The target is a phage XkdN-like protein from an unclassified Veillonella. Its site spans helices and loops, mixing hydrophobic side chains with charged, mostly acidic ones.

Target sequence: MAKVTLEQLLEKKLADGFKSVDVPVESLGGEITIVKQPLTTVIRLLDDSGADVTMSERMAQMAELIYTCVPLFKNKELQAKYECAEPYDVVFKVLDDNLGDIETIANAIFGLYGMDDGELLKK

The starting design is a helical minibinder of 83 residues: SDMSPEERERRIRRMNRQLDRVFNRFERGEIDDIRDAFEEIKEIIEENGVLMSEDDGRSLTRLAAHQLILAAIARARRAARNQ

Predicted complex (target, then binder):
Amino acid sequence: MAKVTLEQLLEKKLADGFKSVDVPVESLGGEITIVKQPLTTVIRLLDDSGADVTMSERMAQMAELIYTCVPLFKNKELQAKYECAEPYDVVFKVLDDNLGDIETIANAIFGLYGMDDGELLKK
Amino acid sequence: SDMSPEERERRIRRMNRQLDRVFNRFERGEIDDIRDAFEEIKEIIEENGVLMSEDDGRSLTRLAAHQLILAAIARARRAARNQ
Repeated sequence: MAKVTLEQLLEKKLADGFKSVDVPVESLGGEITIVKQPLTTVIRLLDDSGADVTMSERMAQMAELIYTCVPLFKNKELQAKYECAEPYDVVFKVLDDNLGDIETIANAIFGLYGMDDGELLKK
Repeated sequence: SDMSPEERERRIRRMNRQLDRVFNRFERGEIDDIRDAFEEIKEIIEENGVLMSEDDGRSLTRLAAHQLILAAIARARRAARNQ
């Protein structure tokens, strides 16, 4: 396999738009659109990790990630309907804590960043 | 099932504390290989399988894999800042 050259990188055309994917969500009976955000935006969600992070805090990180990447959940009227204290609370409230649907959305988001969990799941 | 809702919730909290320890050991670098951390997590979830449906157990396991990937990114970022 040949090495990538500087000339290839200089000639590479950059996409003009945001990458997105539509994902079916069983509890909602339809598809939602997931939009890839800048990787640095995603990574900044991890900056506030203190010592001894709990599972509740890790699930909140997941909710924030989903909120960041799903434009539909940013709707203020939707957040008000579910009486959200924090905007990202809407994620688990709308999905009714359905772990399968939460996992489906998370997997689609990770796929947009090439973060494939397939090697971990083979065992 | 003869387990009360209160007992089930207590056992779920115990399972979550066990998972917390594995994630935190991995993020701190005390478990080096992400695959070893994931094996420990899978064992914890399997040992507590009575607390959840088979489908929920599989979904939690896959979510935990995603959470380990985020922890690996956090670990790498801390290492880079300490240089």

Nothing here is measured; every structure and outcome is a computed prediction. Each round mutates the template, meaning the best binder so far, and is judged against it.

Is the F23L variant a stronger binder than the starting template?

No, it is predicted to be far weaker. Phe23, on the binder's first helix, rests against the target's Met55 and Arg58. Leucine keeps only the Arg58 contact, and binder Ile69 also loses target Phe110. The smaller side chain seems unable to span what the ring covers.

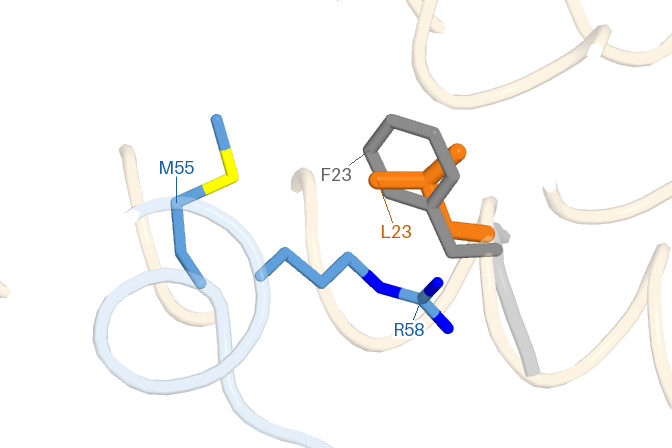
F23L beside Met55 and Arg58, with the old side chain gray, the new one orange and target residues blue. Each close-up shows one of several predicted models, with close polar atoms joined by dashes; the text goes by what most predictions agree on, which may be fewer bonds.

Compared with the template, does I34V+L63Q improve binding?

No, predicted binding declines sharply. Ile34 on the second helix normally touches target Leu120, while Leu63 on the third meets target Ile102 and Glu103. The variant cannot be placed reliably. A polar glutamine may suit Ile102 poorly, but neither mutation is tested alone.

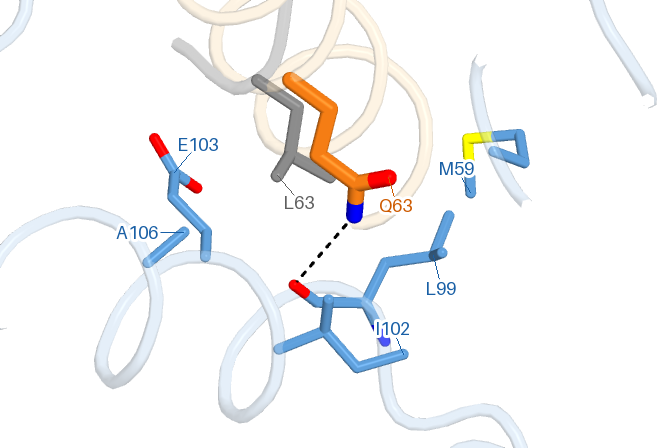
L63Q near the target's Leu99, Ile102 and Glu103.

Does Q67Y make this a better or a worse binder?

A worse one, by prediction. Gln67 on the third helix only grazes the target's Met55, Arg58, Met59 and Met62. Tyrosine packs against Arg58 and hydrogen-bonds to target Gln61, but binder Ile69 loses target Met115. The bulky ring may disturb the surrounding fit.

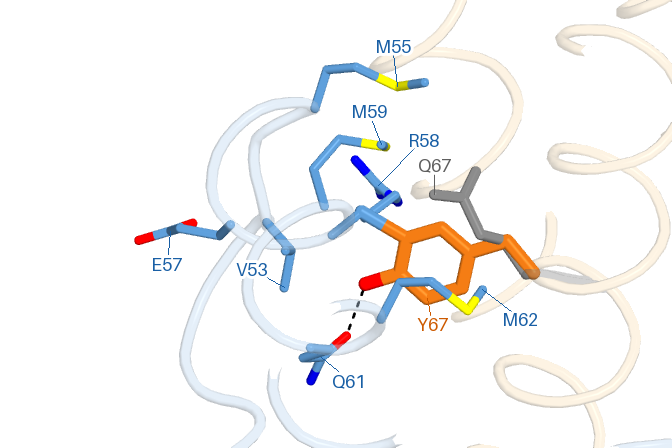
Q67Y among target residues including Arg58, Gln61 and Met62.

Is the F23S variant stronger than the template?

No, it is computed to be far weaker, with no dependable bound arrangement. Small, polar serine presumably cannot replace the broad surface that phenylalanine offers the target's Met55 and Arg58.

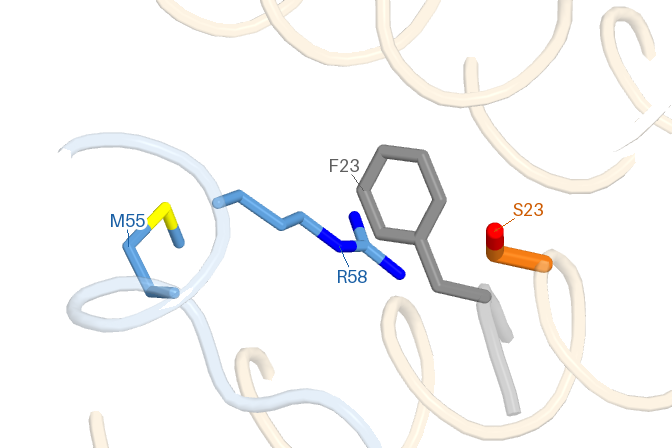
F23S with the target's Met55 and Arg58.

Does binding improve with F38I?

No, predicted binding is on a par, and the template stays. Phe38 on the second helix touches target Leu120 and Leu121. Isoleucine reaches only Leu120, but binder Ile69 now meets that leucine too, perhaps compensating.

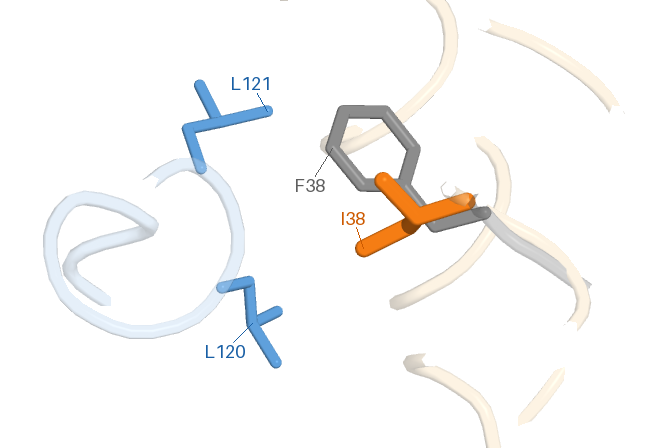
F38I beside the target's Leu120 and Leu121.

Does K42L+S59A+H66F give a better or a worse binder?

A much worse one in the prediction, with no credible placement. Leucine cannot keep Lys42's hydrogen bond to the backbone of target Lys123, and alanine trims Ser59 beside target Leu99. Phenylalanine removes His66's polarity where it faces target Ala106, Asn107, Phe110 and Asp117. Any of these could contribute.

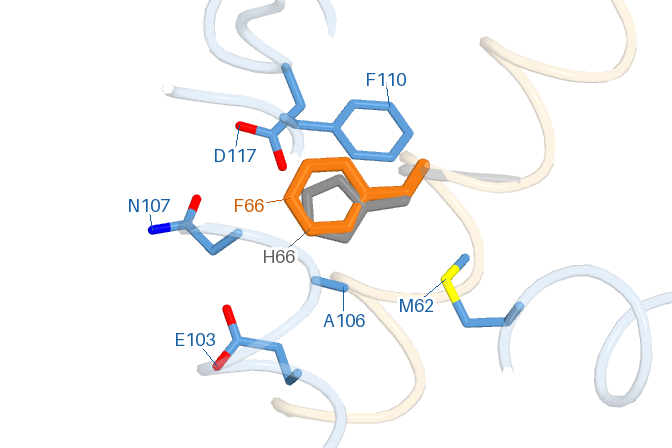
H66F near the target's Ala106, Asn107, Phe110 and Asp117.

Is the A74R variant a stronger binder than the template?

Yes, it is predicted to be stronger and becomes the template. Ala74 on the third helix scarcely reaches target Leu46. Arginine lies against it and hydrogen-bonds to target Gln61. Binder Ser59 gains contact with target Glu103, and binder Gln67 now packs against target Arg58 and bonds to its backbone. These gains apparently outweigh placing another positive charge near Arg58.

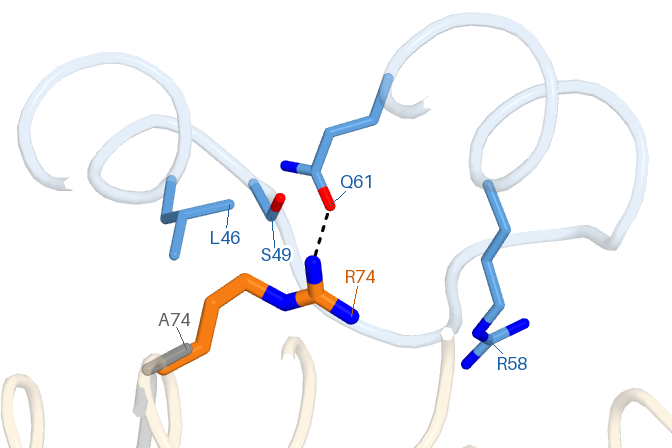
A74R with the target's Leu46, Ser49, Arg58 and Gln61.

With Arg74 in place, does F23L improve binding?

No, modelled binding again declines steeply. Leucine keeps target Arg58 and loses Met55, as before. A new hydrogen bond from binder Arg77 to the backbone of target Ile43 does not rescue it.

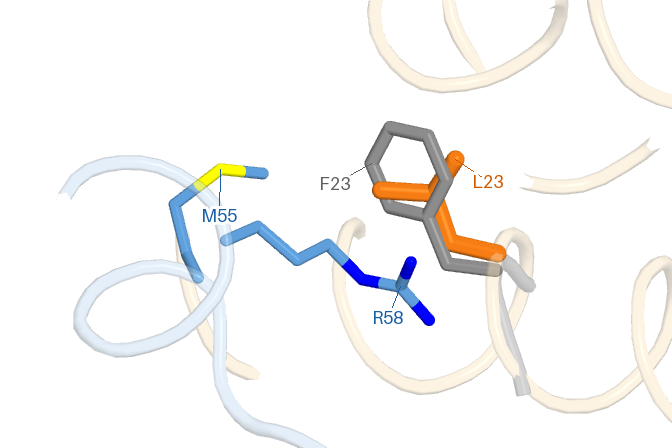
F23L next to the target's Met55 and Arg58.

Does F23L+F38Y+R62E turn the template into a better or a worse binder?

A far worse one is predicted, without a trustworthy pose. Besides losing the Phe23 ring, it adds a hydroxyl near target Leu120 and Leu121. It also reverses the charge of Arg62, which forms a salt bridge with target Glu103. Repulsion there may compound the harm of F23L.

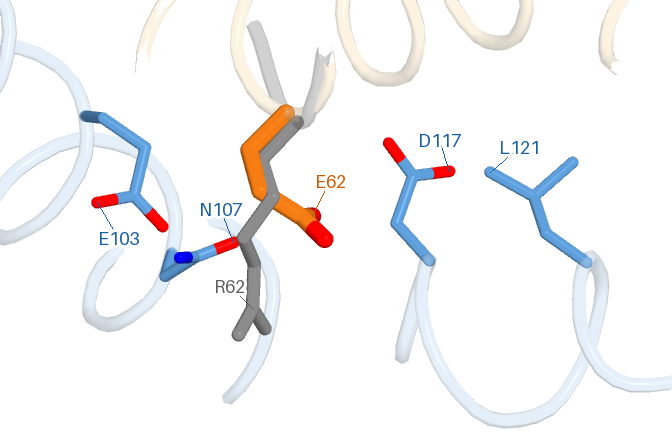
R62E near the target's Glu103, Asp117 and Leu121.

Is I34A+R62K+A64G stronger than the template?

Yes, it is computed to be stronger, and all three mutations carry forward. Ala34 largely withdraws from target Leu120. Lys62 still touches target Glu103 but gives up the salt bridge and target Leu121, while position 64 has no steady target contact either way.

Elsewhere, binder Leu68 meets target Leu120, binder Arg81 forms a salt bridge with target Asp48, and binder His66 loses a hydrogen bond to target Asp117. These mixed changes do not clearly explain the gain.

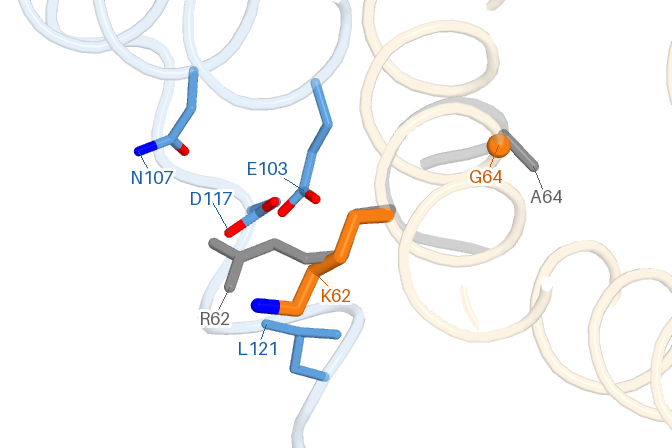
R62K+A64G with the target's Glu103, Asn107, Asp117 and Leu121.

Compared with this template, does H66K+Q67L improve binding?

Yes, predicted binding improves, and both mutations are kept. Lys66 retains histidine's contacts with target Ala106, Asn107 and Phe110, adding salt bridges to Glu103 and Asp117 and a hydrogen bond to Asn107. Leu67 stays against target Arg58, trading a backbone hydrogen bond for contact with target Met62.

Nearby, binder Ala65 replaces Leu68 against target Leu120 and, along with binder Lys62, reaches target Leu121. A positive charge between acids and a hydrophobe beside methionine both make chemical sense, though their shares of the gain are unknown.

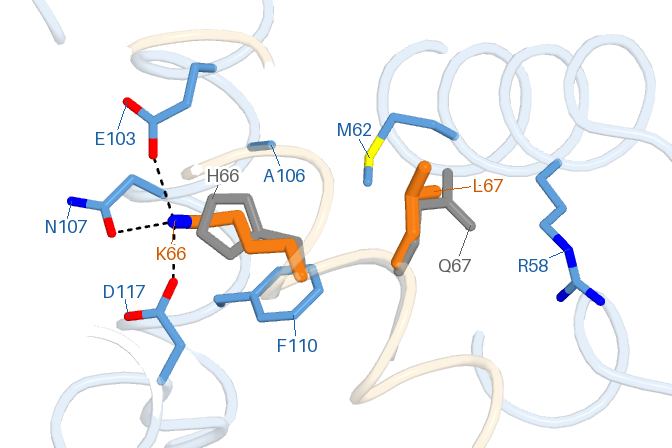
H66K+Q67L among the target's Arg58, Met62, Glu103, Asn107 and Asp117.

Does F23H+E27S+I69Q make a better or a worse binder?

A much worse one, as modelled, with no reliable docking. Histidine makes position 23 more polar beside target Met55, and serine removes Glu27's salt bridge to target Arg58. Glutamine replaces the hydrophobic Ile69 against target Phe110 and Asp117. Their effects cannot be separated.

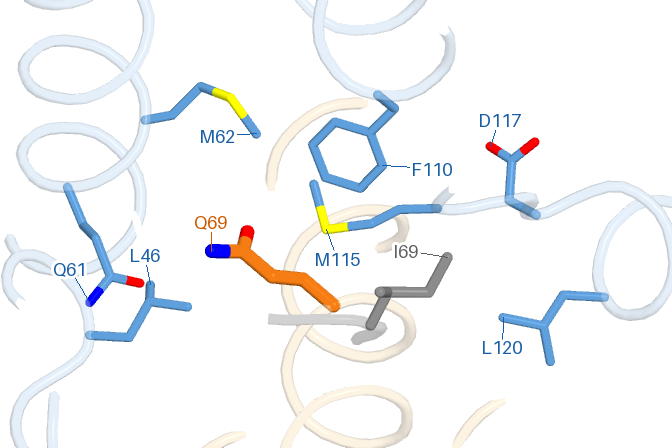
I69Q near target Phe110, Met115 and Asp117, with the variant laid onto the earlier design's pose.

Is the L67E variant stronger than the template?

No, it is predicted to be far weaker, and its placement is uncertain. Leu67 lies against target Arg58 and Met62. Glutamate could in principle pair with the arginine, but confining a charge beside methionine probably costs more.

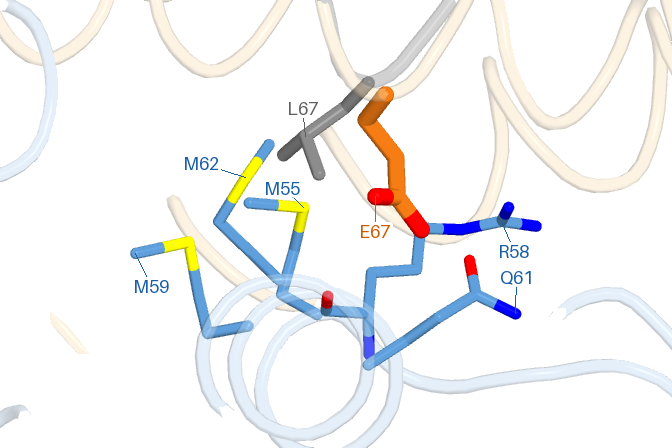
L67E near target Arg58 and Met62, with the variant overlaid on the earlier design's pose.

Does binding improve with F38L+S59L+L63Y?

No, computed binding declines greatly. Leu38 keeps target Leu120 and Leu121. Position 59 shifts from target Leu99 to Gly100, while Tyr63 holds target Ile102 but exchanges Leu99 and Glu103 for Met62. Binder Asp56 also leaves Leu99, suggesting that added bulk unseats this end of the third helix.

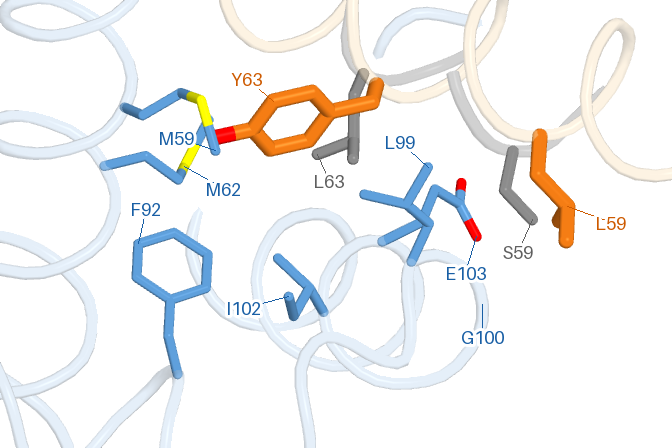
S59L+L63Y with the target's Met62, Leu99, Gly100 and Ile102.

Does R28E+S59I yield a better or a worse binder?

A far worse one is expected. On the first helix, glutamate loses Arg28's salt bridge to target Asp52 and may repel it. Ile59 and binder Asp56 both part from target Leu99, and binder Leu63 loses target Ile102. Either mutation, or both, could be responsible.

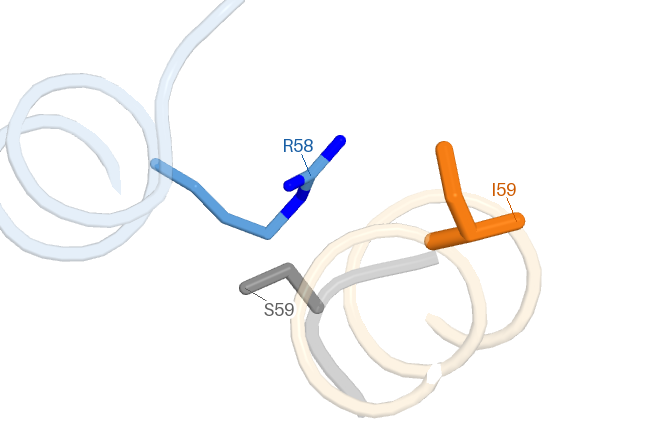
S59I and target Arg58, with the old binder laid onto the new pose.

Is the L19M variant a stronger binder than the template?

No, it is predicted to be equivalent and is not kept. Both flexible methionine and leucine present a hydrophobic surface from the first helix to target Met55. An added contact between binder Leu67 and Met55 brings no evident benefit.

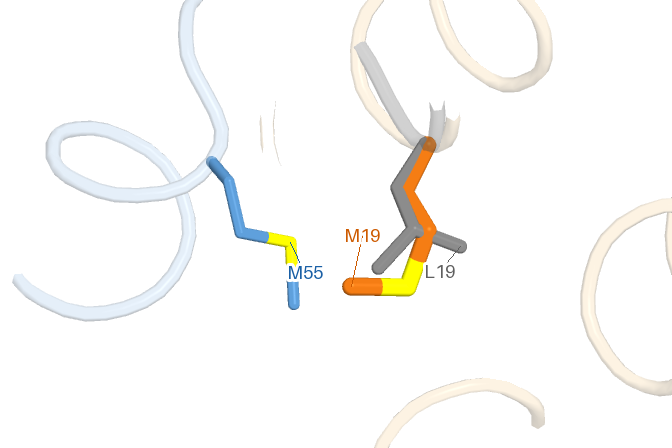
L19M beside the target's Met55.

Which design comes out best overall?

The one carrying I34A+R62K+A64G+H66K+Q67L+A74R, predicted to bind far better than the start through a confidently modelled interface: SDMSPEERERRIRRMNRQLDRVFNRFERGEIDDARDAFEEIKEIIEENGVLMSEDDGRSLTKLGAKLLILAAIRRARRAARNQ

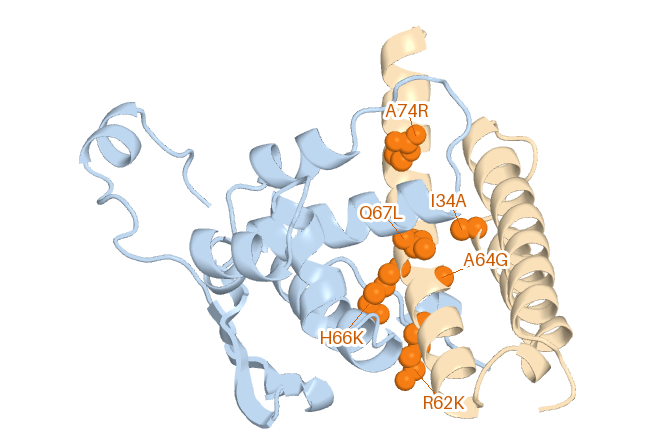
The final complex, with the target pale blue, the binder pale orange and side chains that differ from the start as orange spheres.

What does this target want from a binder?

On the first helix, the predictions favor Phe23 across target Met55 and Arg58, with leucine or methionine at 19. Binder Asp20 and Asn24 supply hydrogen bonds, while Glu27 and Arg28 pair with target Arg58 and Asp52. On the second helix, position 38 accepts phenylalanine or isoleucine.

On the third helix, they favor Arg74 reaching target Leu46 and the adjoining acidic loop, and Lys66 between target Glu103 and Asp117 together with Leu67 against target Met62. Binder Leu63, Ile69, Leu70 and Ile73 provide hydrophobic packing.

The predictions argue against shrinking Phe23 or placing tyrosine or glutamate at 67. Less certainly, since these mutations come in combinations, they discourage bulk at 59, replacing Leu63, and acidic residues at 28 or 62.